Designing a helical minibinder against a nuclear transport factor 2 family protein

This site asks a binder to cover hydrophobic side chains that lie among charged ones. The target, a nuclear transport factor 2 family protein from Bacteroidota, presents a mostly helical surface where phenylalanine, proline and valine sit beside both acidic and basic residues. Burying the nonpolar groups is favorable, but taking water from their charged neighbors is costly unless the binder supplies partners for them.

The target sequence is: MVKFACKTTCGNAPKKRFLLEFNKAFAEVVIDFMINSVSDNFEWVLVGDKSIQGKENFKAALETMKAYPSKEMILMNIITHGREAAVQGQLLLNDGSRYSFADIYTFTNAKGTEISRLVSHVIKLE

The starting binder, 93 residues long, is: SKELEALKEVIEAAKELKGKIKPEVYEKLMEIAKEIEKYLKKDDLEGYMEAKFAAFKLLTTLRSEVPESAKEEAERVIAKAKELIKLVEKKMQ

The predicted pose of the binder on its target:
Amino acid sequence: MVKFACKTTCGNAPKKRFLLEFNKAFAEVVIDFMINSVSDNFEWVLVGDKSIQGKENFKAALETMKAYPSKEMILMNIITHGREAAVQGQLLLNDGSRYSFADIYTFTNAKGTEISRLVSHVIKLE
Amino acid sequence: SKELEALKEVIEAAKELKGKIKPEVYEKLMEIAKEIEKYLKKDDLEGYMEAKFAAFKLLTTLRSEVPESAKEEAERVIAKAKELIKLVEKKMQ
Repeated sequence: MVKFACKTTCGNAPKKRFLLEFNKAFAEVVIDFMINSVSDNFEWVLVGDKSIQGKENFKAALETMKAYPSKEMILMNIITHGREAAVQGQLLLNDGSRYSFADIYTFTNAKGTEISRLVSHVIKLE
Repeated sequence: SKELEALKEVIEAAKELKGKIKPEVYEKLMEIAKEIEKYLKKDDLEGYMEAKFAAFKLLTTLRSEVPESAKEEAERVIAKAKELIKLVEKKMQ
């Protein structure tokens, strides 16, 4: 079971709760939630690595991540403004590797329930 | 409520999987269903968002942990779970 914590409050901010749940889904590998949360032309940019275009390729990438299970995820900041958002946190994998991330989200609209683009800045720690 | 009735239909459809999938997978599906019921009974936005998330955990489990030999039964459960998700989403509006 993945340990999940959020060090910021998002109680009555539905857009922030959606982003919290999206990241929790990533850590727990709840693929159907993540696929349902992105647009058909969704793009995932892993800065310094690769770009993943479209739902089908996103699903395939998520399937491969099952081989690298998470042990703990901590969300530290969730910031929203209009159609854009940022989520910053840390991820610890079961193999002991630890990552710091800062992700920039673009939504299809200001309601913030569908993601069209995700730009991930991920740095391996130790 | 419509959401609780839809959940009952998910549970009834899932019973067709008993004996056709690993026992631990069947128990996982039933535990998720109990979570969904708990979240729906909160009858507030947070509860409906948590119920939706749990319902997607159910979908992911059905698509990743059910053998090909039970795929048709799993698809029937998936269809009912999708109906539940639609009803829950209306409550979140």

Every structure and every effect on binding described here is a computational prediction, with no measurement behind it.

The binder meets the target through its third helix. At one end, binder L45, E46 and M49 cover target P14, R17 and F18. In the middle, binder F53 and F56 both rest on target F33, and farther along, binder K57, L59, T60 and R63 gather around target V30 and D32. Each variant makes one mutation in this helix and is compared with the current lead, initially the starting design.

S64I puts isoleucine in place of a serine that only grazes target K66. The mutation is predicted to impair binding. No reliable pose emerges, so the new contacts are unknown, but a branched hydrocarbon would have little to offer a lysine's charged tip.

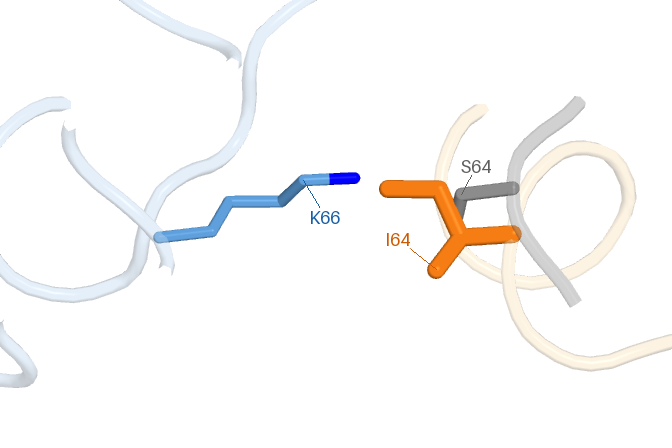
Binder S64I is shown with target K66, with the old side chain in gray, the new one in orange and the target residue in blue. These views use one predicted model apiece and draw its polar contacts as dashes; the text follows the consensus of the predictions, so the two can differ.

R63N shortens an arginine that lies against target D32 and forms a salt bridge with it. This is predicted to impair binding. The asparagine still hydrogen bonds to D32, but a neutral amide probably cannot make up for the lost charge pairing and packing.

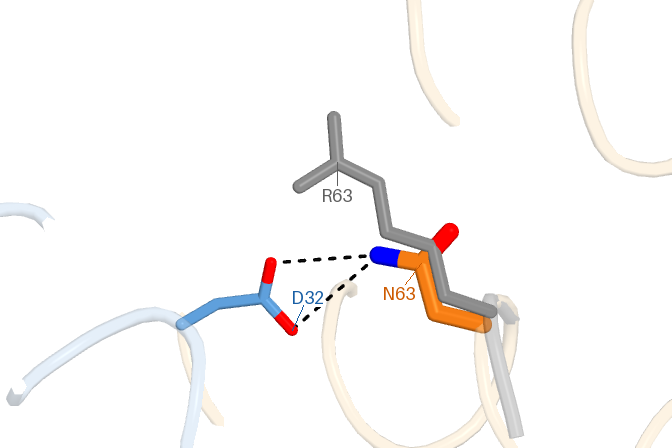
Binder R63N is shown with target D32.

E50H replaces a glutamate in marginal contact with target R17 and E21. Histidine here is predicted to impair binding severely, and the binder can no longer be placed with confidence. The negative charge near R17 may matter more than the slight contact suggests.

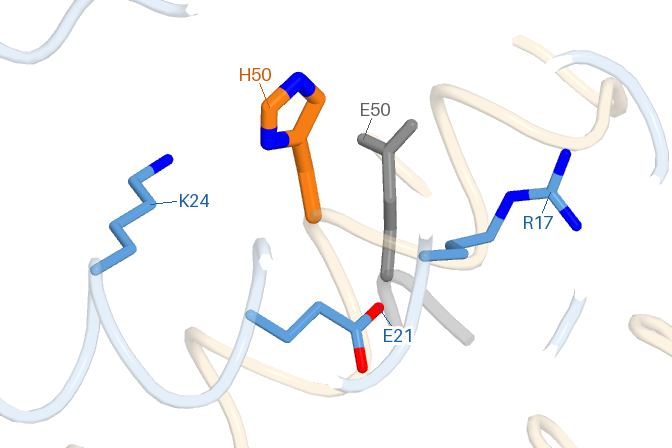
Binder E50H is shown with target R17, E21 and K24.

At the end of the interface, L45R changes the leucine that rests on target P14. The variant is predicted to impair binding greatly. Its pose is uncertain, though a proline ring is plausibly better served by a compact nonpolar neighbor than by a long, charged one.

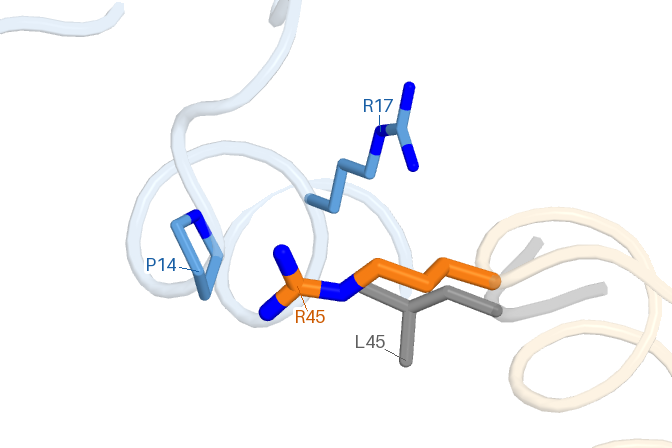
Binder L45R is shown with target P14 and R17.

One helical turn along, M49K substitutes lysine for the methionine lying across target R17 and F18. It is predicted to impair binding sharply and yields no dependable model of the complex. A likely reason is that lysine brings a positive charge into a hydrophobic contact, right beside an arginine.

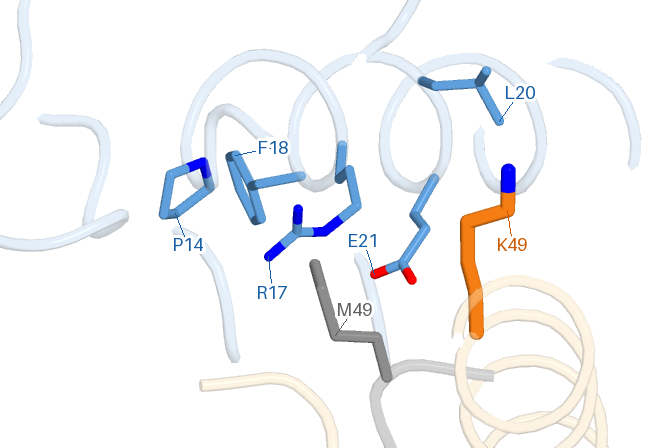
Binder M49K is shown with target P14, R17, F18, L20 and E21.

F53W enlarges the aromatic ring nestled among target E21, K24, A25 and F33. Tryptophan is predicted to impair binding by a wide margin. Without a trustworthy pose the cause is a guess, but the fused rings may be too bulky for this space.

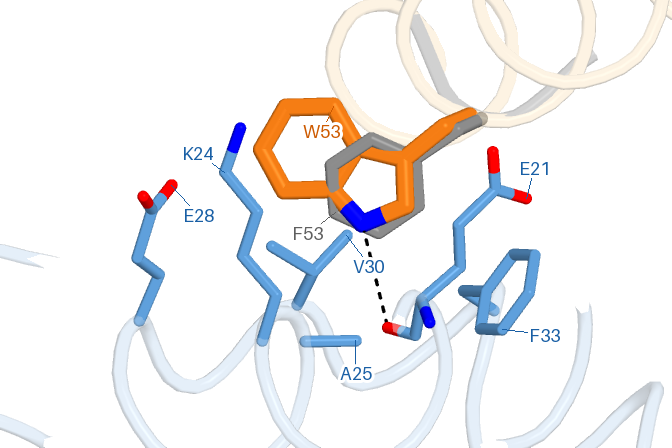
Binder F53W is shown with target E21, K24, A25, E28, V30 and F33.

S64D returns to the serine that brushes target K66, this time with aspartate. The mutation is predicted to improve binding, and the variant becomes the current lead. The aspartate forms a salt bridge with K66. Taken with the isoleucine result, this suggests that the position rewards a complementary charge over added hydrophobic surface.

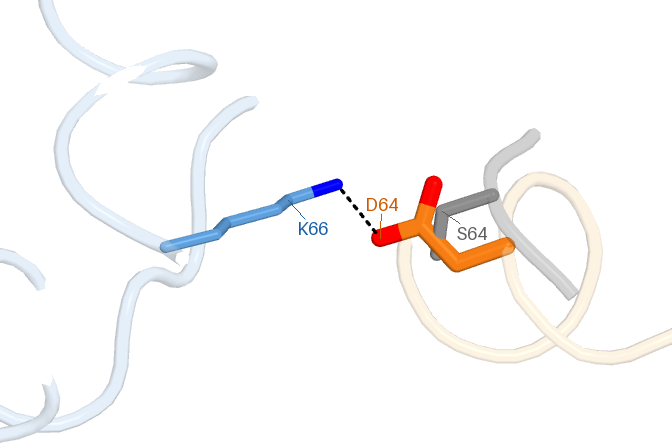
Binder S64D is shown with target K66.

With S64D in place, F53Y adds a hydroxyl to the ring that contacts target E21, K24, A25 and F33. Tyrosine is predicted to improve binding, so the current lead now carries both mutations. The ring keeps its packing partners, and the residue gains hydrogen bonds to target E28 and the backbone of A25. It appears to preserve the fit of phenylalanine while reaching polar groups at the edge of the patch.

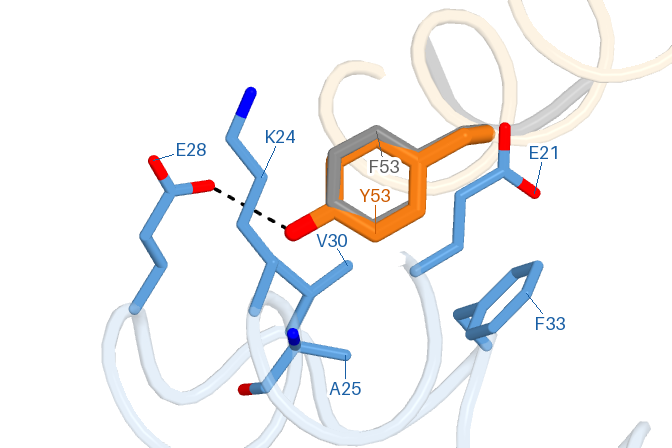
Binder F53Y is shown with target E21, K24, A25, E28, V30 and F33.

L45R now recurs in this new background, again replacing the leucine on target P14. It is predicted to impair binding severely. This time there is a pose to inspect, in which the arginine scarcely reaches P14. Binder T60 gains a hydrogen bond to target D32 relative to the current lead, but that apparently does not offset the lost packing on the proline.

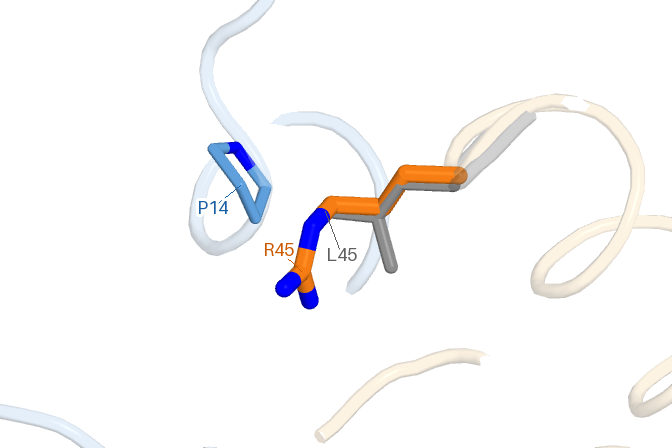
Binder L45R is shown with target P14.

K52M removes the charge from a side chain that only skims target N36. The change is predicted to impair binding greatly, and no convincing pose results. So faint a contact does not explain so large an effect, although the lysine may contribute through longer-range electrostatics or by supporting the binder's own fold.

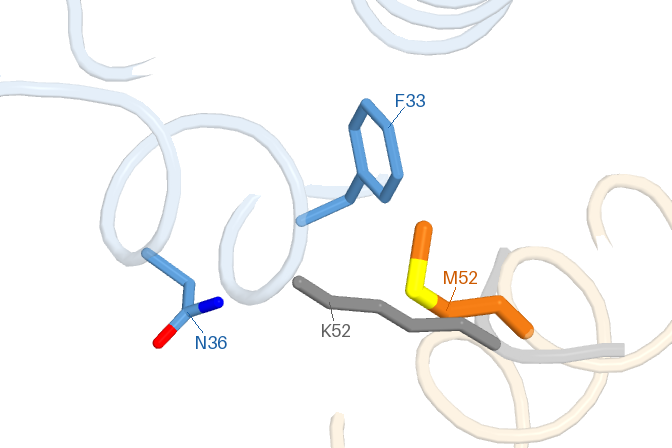
Binder K52M is shown with target F33 and N36.

Y53V puts valine in place of the tyrosine that sits against target E21, K24, A25 and F33 and hydrogen bonds to A25 and E28. This is predicted to impair binding strongly. Valine retains only the packing with E21 and F33. Elsewhere, binder L45 and M49 lose their packing on target P14, and M49 also comes off target R17. Binder K57 gains a salt bridge with target E28, but binder E50 ends up near the like charge of target E21. A small central side chain seems to change how the whole helix sits.

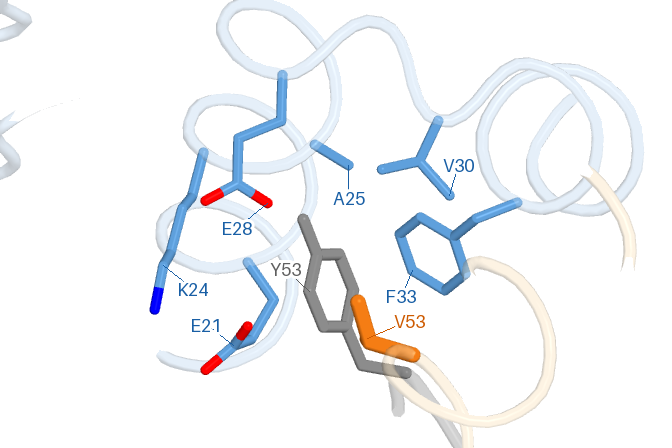
Binder Y53V is shown with target E21, K24, A25, E28, V30 and F33.

F56T alters the other central aromatic residue, which covers target D32, F33 and N36. Threonine is predicted to impair binding by a large margin. It still touches D32 and F33 but loses N36, while binder T60 picks up hydrogen bonds to target D32 and the backbone of I31. Those bonds probably cannot replace the broad surface that a phenyl ring buries.

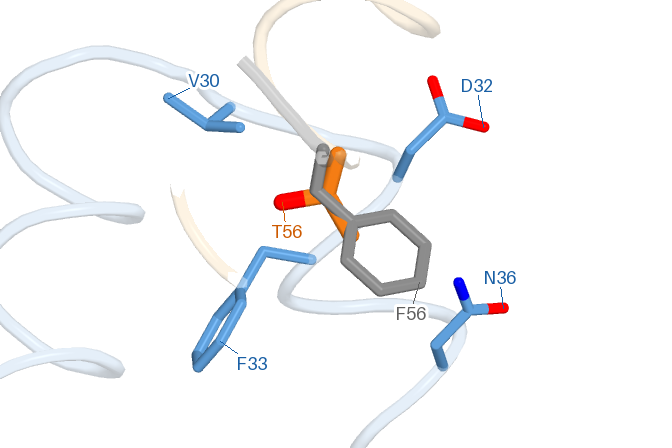
Binder F56T is shown with target V30, D32, F33 and N36.

K52R exchanges the lysine at the fringe of target N36 for arginine. The mutation is predicted to improve binding and joins S64D and F53Y in the current lead. Arginine makes only glancing contact with target F33 and N36, but binder T60 gains hydrogen bonds to target D32 and the backbone of I31. The benefit may therefore be indirect, and the contrast with methionine suggests that positive charge is useful here.

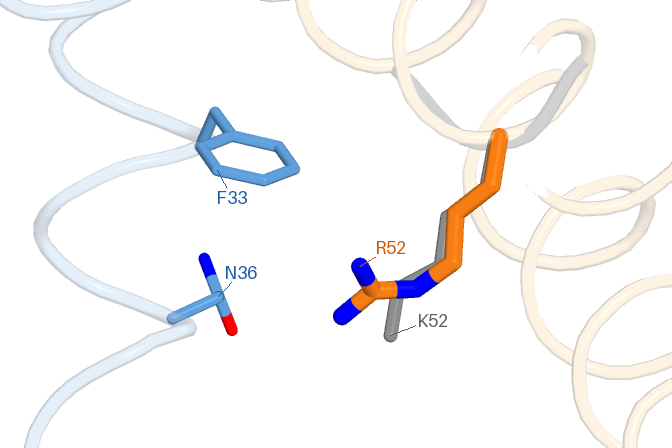
Binder K52R is shown with target F33 and N36.

Y53N swaps in a small amide for the tyrosine, whose partners are target E21, K24, A25, E28 and F33. It is predicted to impair binding severely and leaves the binder's placement unresolved. Asparagine can form hydrogen bonds, but it presumably lacks the reach and packing surface of the ring.

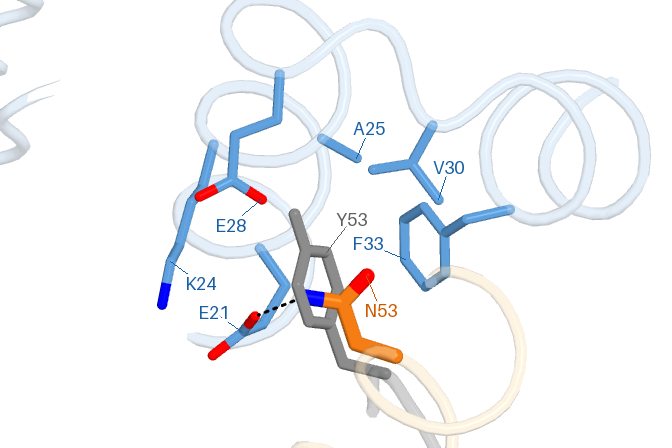
Binder Y53N is shown with target E21, K24, A25, E28, V30 and F33.

L59Y introduces an aromatic ring where leucine leans on target D32. The variant is predicted to impair binding. Tyrosine lies against D32 as well and finds no new partner. Meanwhile binder M49 loses its packing on target P14, binder E50 its salt bridge with target R17, and binder T60 its hydrogen bond to the target I31 backbone. The extra bulk may nudge the helix out of position.

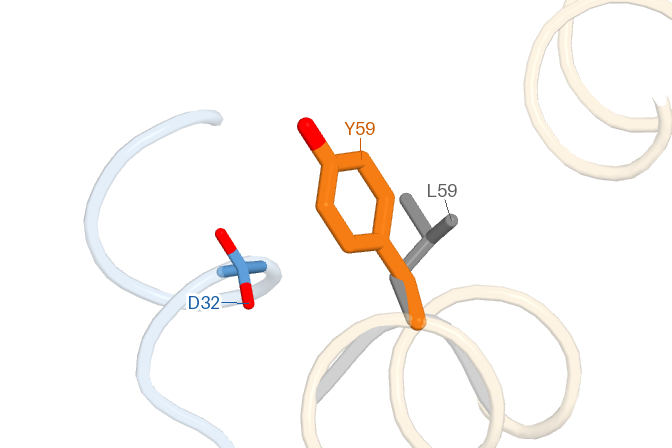
Binder L59Y is shown with target D32.

E46Q neutralizes a glutamate that both packs against target R17 and forms a salt bridge with it. Binding is predicted to stay about the same, and the current lead is retained. Glutamine keeps the packing without the salt bridge, which may be dispensable because binder E50 also offers R17 a negative charge.

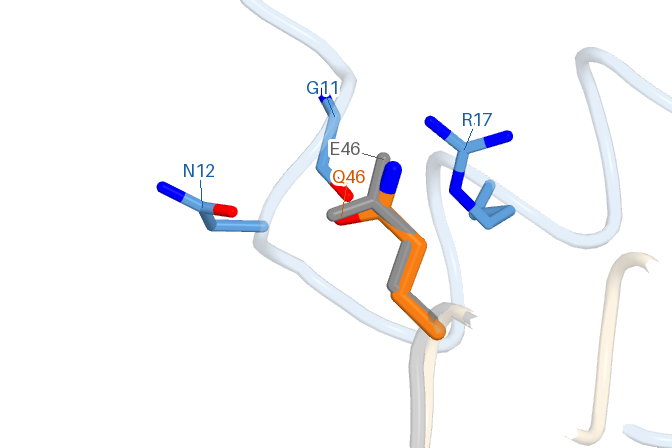
Binder E46Q is shown with target G11, N12 and R17.

The best design overall carries K52R, F53Y and S64D. It is predicted to bind far better than the starting design, and its interface is modelled with confidence.

Its sequence is: SKELEALKEVIEAAKELKGKIKPEVYEKLMEIAKEIEKYLKKDDLEGYMEARYAAFKLLTTLRDEVPESAKEEAERVIAKAKELIKLVEKKMQ

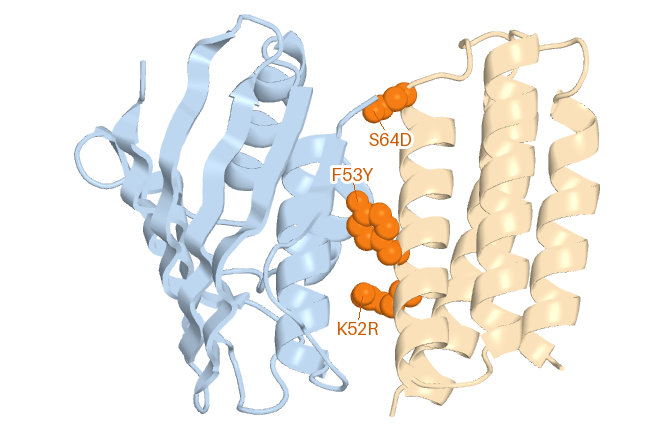
The final complex is shown with the target in pale blue, the binder in pale orange and the K52R, F53Y and S64D side chains as orange spheres.

Against this target, the predictions favor a helix anchored by aromatic rings at binder positions 53 and 56, both lying on target F33. Position 53 does best with tyrosine, which combines the packing of a single ring with hydrogen bonds to target A25 and E28, and position 56 strongly prefers phenylalanine to threonine. Toward target P14 and F18, the favored side chains are nonpolar, with leucine at binder position 45 and methionine at 49. Toward target V30, I31 and D32, binder L59 supplies packing and T60 hydrogen bonds, although T60 itself is untested by mutation.

Around that core, the predictions favor complementary charges, with binder E50 facing target R17, binder R63 facing target D32 and binder D64 facing target K66. They also favor arginine at binder position 52 despite its slight contact, whereas the charge at 46 appears optional. They argue against positive charge at 45 or 49, against tryptophan or small side chains at 53, against a bulky ring at 59 or a hydrophobic residue at 64, and against assuming that a charged residue is expendable because it hardly meets the target.